A tryptophan on a helix, right beside a glutamate, is the most distinctive residue of this site on the DUF732 domain-containing protein from Mycobacterium talmoniae. The binder was an antibody Fv. All structures and binding outcomes here were predicted by computer, and none came from an assay.

Target sequence: MRLANLLAPLVGLGVTLASPAHATGPTDTEFLHTLDQAQITYTSPDAAISYAQRVCQALDDDKPDKDILSLMISDNPTLLEWQAGAFLGASVAAYCPQHNR

Starting Fv: VH: EVQLQESGAELMKPGASVKISCKATGYDLTDYIMEWIKQRPGHSLEWIGEIDLKYGLTYYNEKVKGKVTFTADASSNTAYMQLSSLTSEDSAVYYCARYWLGDSYWGQGTTLTVSS VL: DIELTQSPATLSVTPGDSVSLSCRASQSILFLLHWYQQKSHESPRLLIKYADDLDSGIPSRFSGSGSGTDFTLSINSVETEDFGVYFCQQAHNAPKTFGGGTKLDIK

Numbering runs sequentially along each chain, without an antibody scheme. Each design was built on and compared with the template, meaning the best design up to that point.

## Design 1: light-chain 29 and 96

In light-chain I29V+K96Y, the old isoleucine had no stable target contact and the lysine only grazed target W82. The predicted binding call was a large loss. No reliable complex emerged, so contacts could not explain the drop.

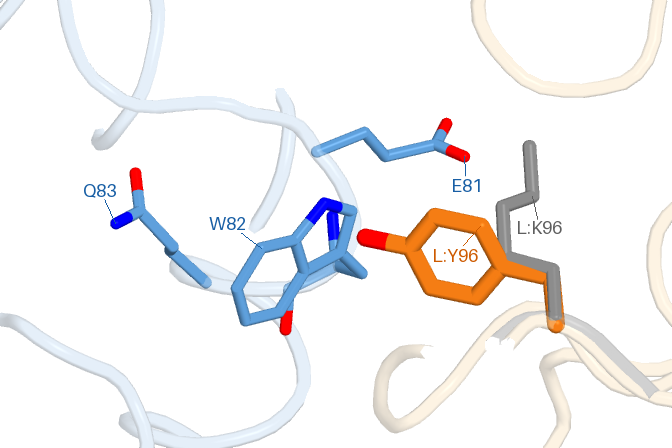
Light-chain K96Y overlaid on the template's pose, with the old side chain gray, the new one orange and target E81, W82 and Q83 blue. Dashes in these pictures mark polar contacts in a single prediction; the description keeps to bonds found in a majority of the models.

## Design 2: light-chain 30 to 32

Light-chain L30D+F31W+L32K replaced a hydrophobic run: L30 lay against target L88 and G89, F31 against target D65, K66, L69 and L88, and L32 against target G85. Compared with the template, it was predicted to reduce affinity sharply. The Fv could not be placed with confidence. Two new charges may have suited this largely nonpolar patch poorly, though the bulkier ring could also have contributed.

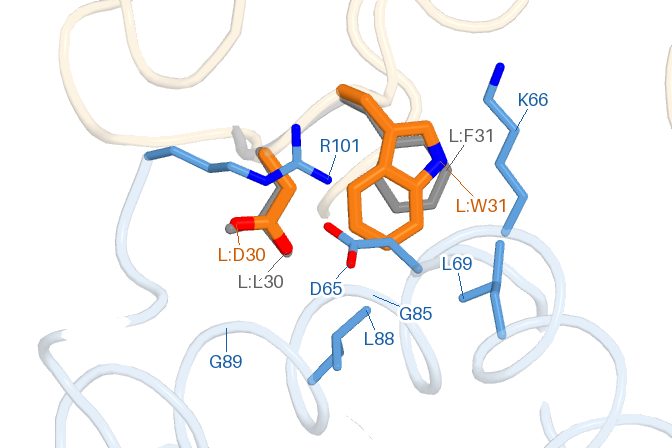
Light-chain F31W and L30D superimposed on the template's pose near target D65, K66, L69 and L88.

## Design 3: three heavy-chain tyrosines

Before heavy-chain Y55F+Y59H+Y99T, Y55 touched target P77 and T78, Y59 rested on target W82, and Y99 hydrogen-bonded to target E81. Modelled affinity afterwards was greatly reduced. The binding mode was uncertain, and no single tyrosine could be blamed.

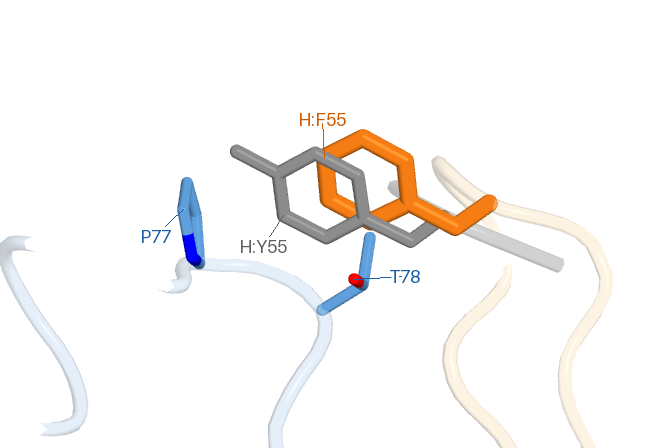
Heavy-chain Y55F laid over the template's pose beside target P77 and T78.

## Design 4: CDR-H2, L1 and L3

Heavy-chain D52E came with light-chain F31Y+N93S. The aspartate and asparagine had only brushed target L80 and W82, respectively, while the phenylalanine sat among target D65, K66, L69 and L88. If tested, this design would be expected to fall far behind the template. It gave no dependable pose. Burying a new hydroxyl could have been costly, but that substitution was not isolated.

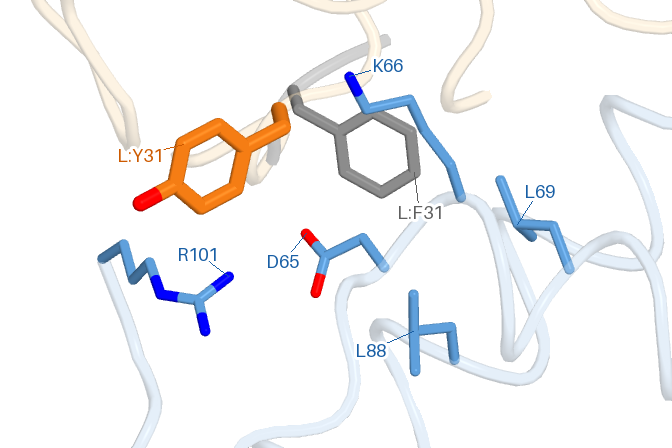
Light-chain F31Y among target D65, K66, L69 and L88.

## Design 5: light-chain 53, 93 and 94

In light-chain D53W+N93F+A94Y, aromatics replaced a salt-bridge partner of target K66, an asparagine skimming target W82 and an alanine packed against that same ring. I'd call the prediction a heavy loser. With no trustworthy complex, lost charge pairing and crowding of the tryptophan remained guesses.

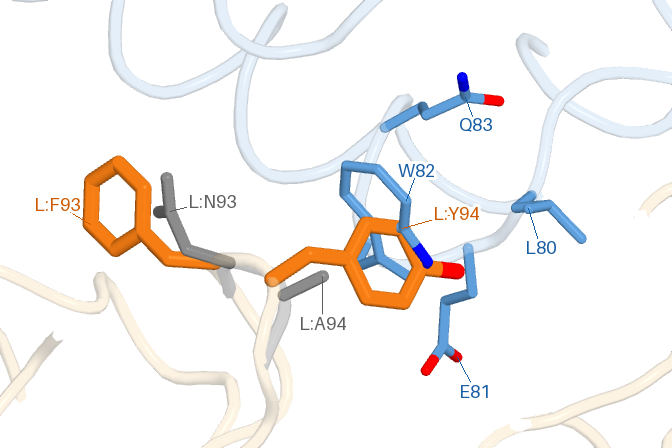
Light-chain A94Y and N93F overlaid on the template's pose around target L80, E81 and W82.

## Design 6: threonine at heavy-chain 59

Heavy-chain Y59T removed a ring that leaned on target W82. The computed binding call was essentially no change, and the template stayed. Threonine still packed there and added a hydrogen bond to the tryptophan, while heavy-chain E50 lost its own. One bond may simply have replaced the other.

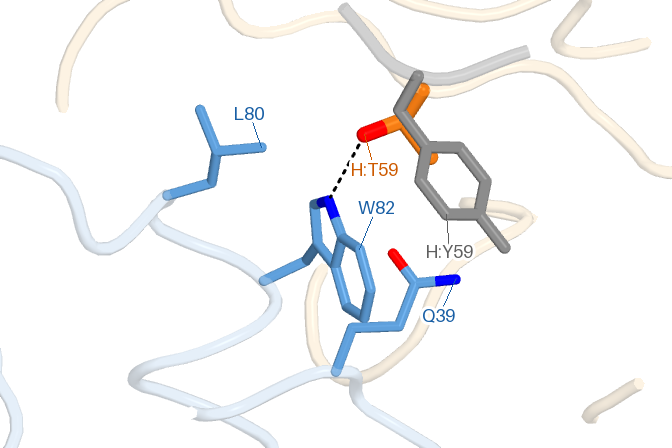
Heavy-chain Y59T with target Q39, L80 and W82.

## Design 7: arginine at heavy-chain 59

Heavy-chain Y59R changed the same neighbour of target W82. Relative to the template, it was predicted to weaken binding severely. No convincing pose was found. Since threonine was tolerated, arginine's length or charge was a likelier cause than the missing ring.

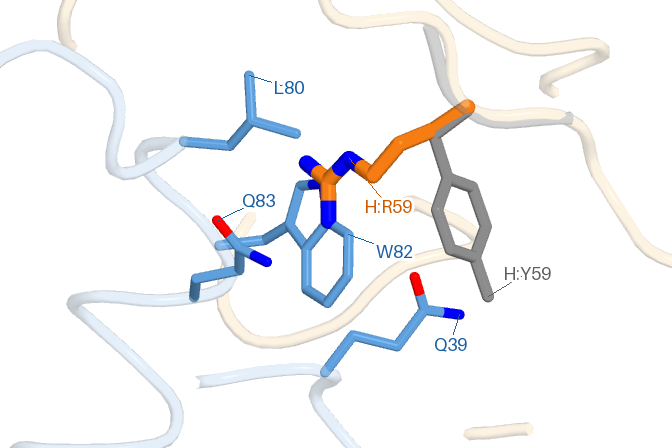
Heavy-chain Y59R placed on the template's pose near target Q39, L80 and W82.

## Design 8: heavy-chain 50 and 99

Heavy-chain E50D+Y99Q altered hydrogen-bond partners of target W82 and E81, respectively. Predicted affinity after the pair was much lower. The complex was poorly defined. Both replacements can hydrogen-bond, but they may have been too short to reach.

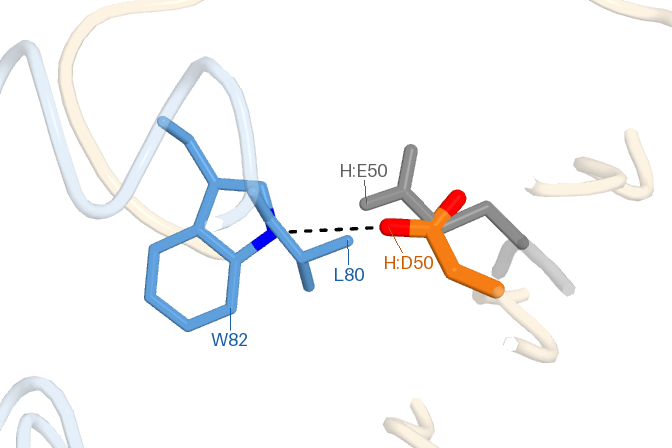
Heavy-chain E50D next to target L80 and W82.

## Design 9: heavy-chain 58 and light-chain 92

Heavy-chain T58I accompanied light-chain H92A. The threonine had no lasting target contact, while the histidine touched target G85 and hydrogen-bonded to its backbone. In a test, the pair would be expected to come out ahead, and it became the template.

Heavy-chain I58 also made no consistent contact, light-chain A92 just skimmed target W82, G85 and A86, and heavy-chain W100 gained packing against target I73. Removing the histidine may have let the Fv settle differently, though neither substitution could be credited alone.

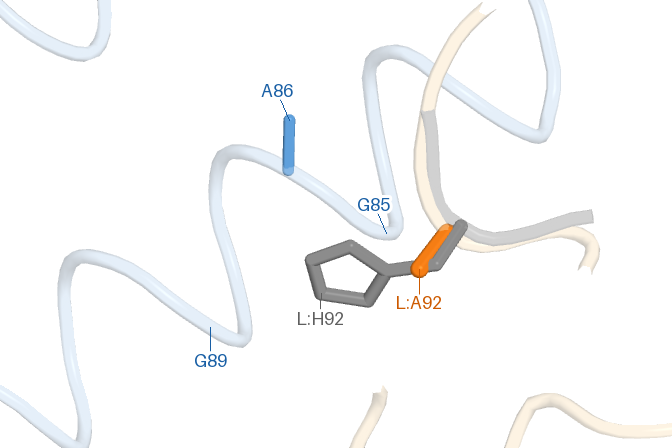
Light-chain H92A facing target G85, A86 and G89.

## Design 10: light-chain 32 and 50

Before light-chain L32Y+Y50V, the leucine touched target G85, and the tyrosine lay against target K66 and L69 while hydrogen-bonding to target E81. I'd call this a predicted loser by a wide margin. No clear pose resulted. Crowding near the glycine and loss of the tyrosine's contacts were both plausible causes.

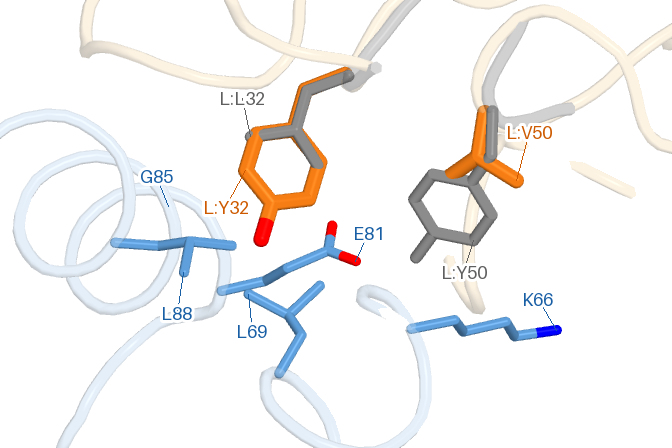
Light-chain L32Y+Y50V superimposed on the template's pose with target K66, L69, E81 and G85.

## Design 11: light-chain 28 and 50

Light-chain S28N+Y50F changed hydrogen-bond partners of target N100 and E81, respectively. The modelled binding call was a large loss. Asparagine kept its bond, while phenylalanine kept the packing against target K66 and L69 but lost the bond to E81. New contacts between heavy-chain L101 and that glutamate did not compensate. The missing hydroxyl was the likeliest cause, although it was not removed on its own.

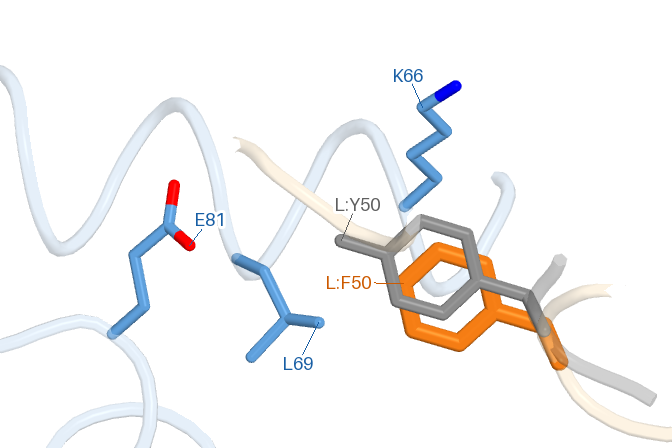
Light-chain Y50F beside target K66, L69 and E81.

## Design 12: heavy-chain 101

Heavy-chain L101K replaced a leucine in only glancing contact with target K66, S70, I73 and E81. Compared with the template, it was predicted to enhance affinity, and it was carried forward.

The lysine hydrogen-bonded to target S70. Light-chain Y50 gained a backbone hydrogen bond to target K66, while heavy-chain W100 lost its packing against target I73. A long side chain with a polar tip probably suited this partly polar surface better than leucine, whose side chain cannot donate a hydrogen bond.

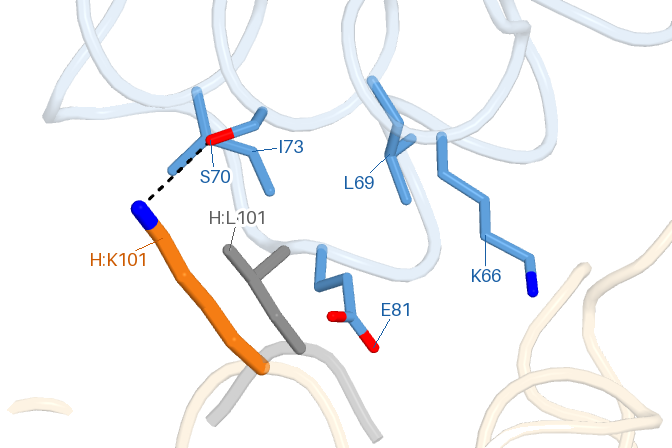
Heavy-chain L101K near target K66, S70, I73 and E81.

## Design 13: CDR-H2 and light-chain 30

Heavy-chain L57T+Y59I was combined with light-chain L30R. In that order, the old residues touched target T78 and L80, target W82, and target L88. Computed affinity was about unchanged, so the template stayed.

The arginine kept the packing, formed a salt bridge with target D65 and hydrogen-bonded to the backbone of target H99. Both new heavy-chain residues touched target L80, and the isoleucine also met W82. However, heavy-chain K101 lost its bond to target S70 and light-chain F31 left target L88, so gains and losses may have cancelled.

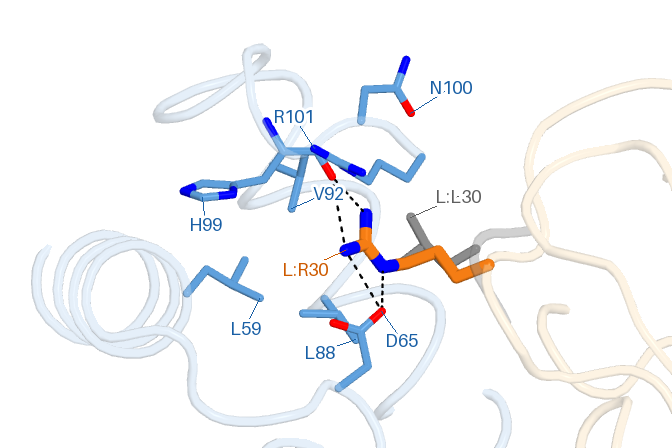
Light-chain L30R among target D65, L88, V92 and H99.

## Design 14: heavy-chain 50, 57 and 59

Heavy-chain E50K+L57V+Y59S replaced the glutamate bonded to target W82, the leucine on target T78 and L80, and the tyrosine against target W82. If tested, it would be expected to trail the template badly. No credible complex formed. Reversing a charge while trimming two packing residues may have left the tryptophan poorly supported.

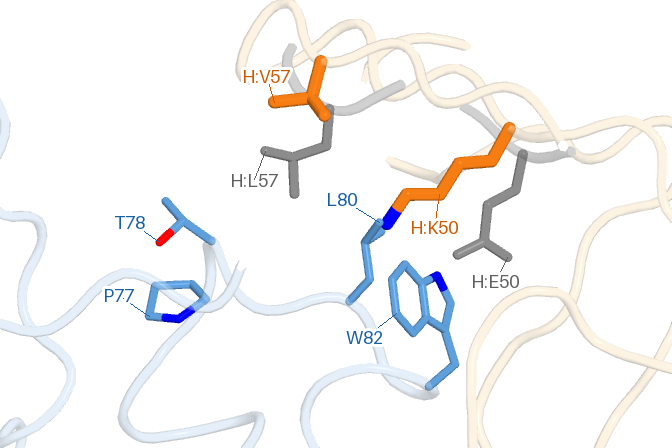
Heavy-chain E50K and L57V laid over the template's pose near target T78, L80 and W82.

## Design 15: light-chain 31, 52 and 53

Light-chain F31L+D52G+D53N changed the ring lying on target D65, K66, L69 and L88, plus both aspartates salt-bridged to target K66. I'd call it a big loser for predicted binding. Leucine touched only target D65 and R101, glycine made no stable contact, and asparagine hardly reached target K66. Losing both salt bridges probably hurt, as the reduced packing may have too.

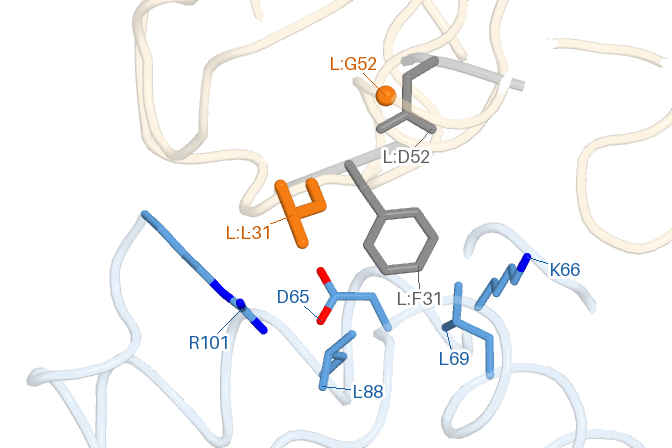
Light-chain F31L and D52G with target D65, K66, L69 and R101.

## Design 16: CDR-H2 and light-chain 50

Heavy-chain Y55L+L57A changed residues covering target P77, T78 and L80, and light-chain Y50L changed the tyrosine contacting target K66, L69 and E81. The predicted binding call was a steep loss. Heavy-chain L55 touched target T78 instead of P77, and the alanine lost hold of that loop. Light-chain L50 kept target K66 and L69 but lost E81. That echoed design 11, although thinner loop packing and hydrogen bonds lost elsewhere could have shared the blame.

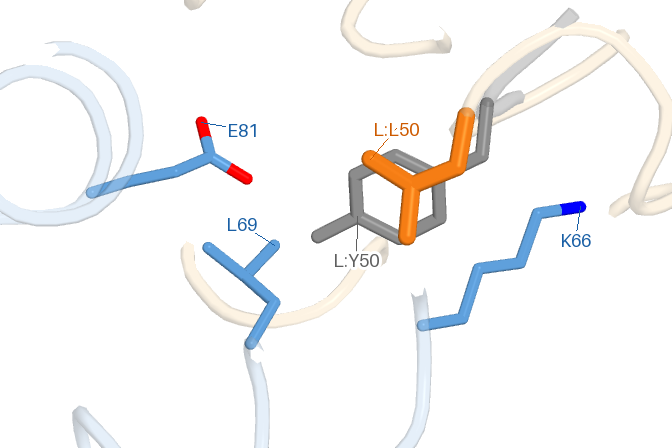
Light-chain Y50L beside target K66, L69 and E81.

## Design 17: light-chain 30, 92 and 93

Before light-chain L30W+A92Y+N93Y, the leucine touched target L88, the alanine shared a backbone hydrogen bond with target A86, and the asparagine grazed target W82 and A86. Against the template, the trio was predicted to enhance affinity, and all three were kept.

Light-chain W30 spread across target L88, G89, V92, N100 and R101. Light-chain Y92 covered target G85 and G89, and light-chain Y93 met target A38, W82 and A86. Heavy-chain W100 and K101 also gained packing against target I73, and the lysine bonded to target S74, though a few light-chain contacts were lost. The target's glycines and alanines probably left room for broad rings, but the credit belonged to the set.

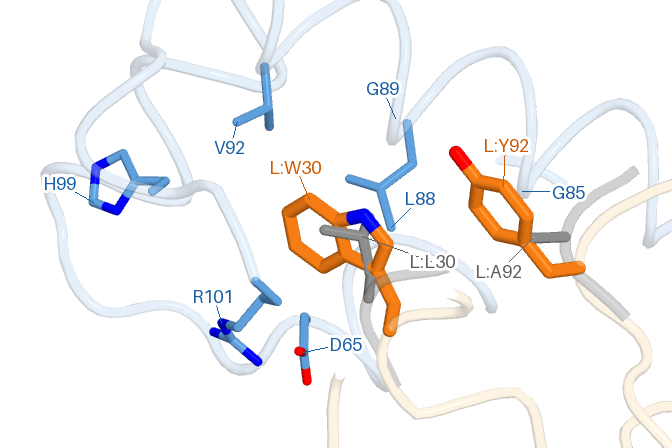
Light-chain L30W and A92Y near target G85, L88, G89 and V92.

## Design 18: heavy-chain 50, light-chain 31 and 93

Heavy-chain E50P came with light-chain F31Y+Y93I. The glutamate had bonded to target W82, the phenylalanine touched target D65, K66 and L69, and the tyrosine touched target A38, W82 and A86. Predicted affinity afterwards was far lower. There was no reliable pose to explain it, though proline could not have supplied the glutamate's side-chain hydrogen bond.

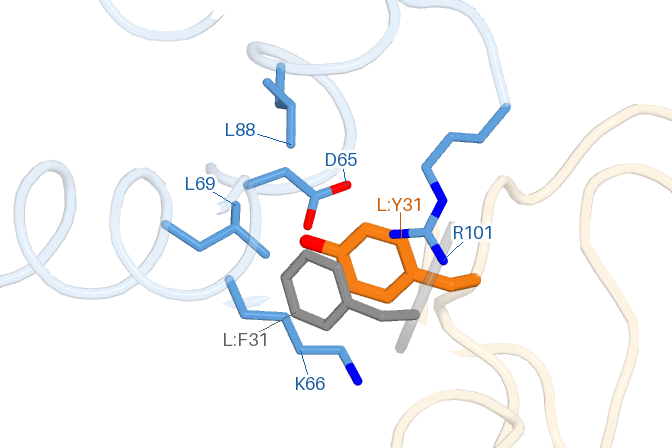
Light-chain F31Y with target D65, K66, L69 and L88.

## What the target wants

Design 17 was the best overall, with predicted binding far better than the start and a confidently modelled interface. It carried heavy-chain T58I+L101K and light-chain L30W+H92Y+N93Y.

Final Fv: VH: EVQLQESGAELMKPGASVKISCKATGYDLTDYIMEWIKQRPGHSLEWIGEIDLKYGLIYYNEKVKGKVTFTADASSNTAYMQLSSLTSEDSAVYYCARYWKGDSYWGQGTTLTVSS VL: DIELTQSPATLSVTPGDSVSLSCRASQSIWFLLHWYQQKSHESPRLLIKYADDLDSGIPSRFSGSGSGTDFTLSINSVETEDFGVYFCQQAYYAPKTFGGGTKLDIK

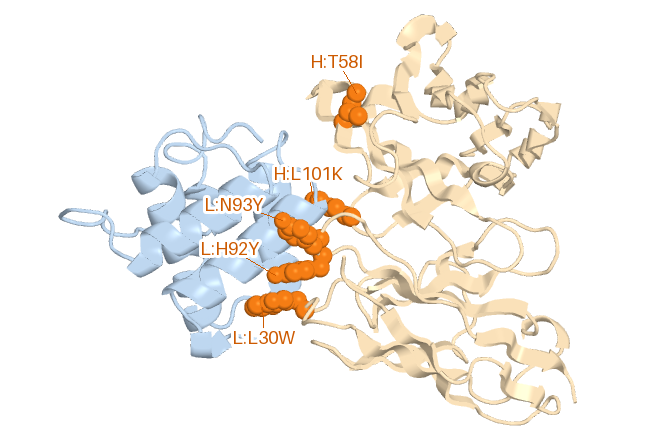
The whole final complex, with the target pale blue, the binder pale orange and side chains that differ from the start as orange spheres.

The predictions favored surrounding target W82 with heavy-chain E50, light-chain A94 and an uncharged residue at heavy-chain 59, while heavy-chain Y55 and L57 covered the adjacent loop. They favored tyrosines at light-chain 50 and heavy-chain 99 to hydrogen-bond with target E81, and light-chain F31, D52 and D53 around target K66. Most of these preferences were inferred from combined substitutions.

The only predicted gain traced to one substitution was lysine at heavy-chain 101, which reached target S70 and later S74. Aromatics at light-chain 30, 92 and 93 were favored as a group, over the surface around target G85, A86 and G89.

The predictions argued against arginine at heavy-chain 59, and against combinations that removed the partners of target E81 or K66 or replaced heavy-chain E50 or light-chain F31, even conservatively.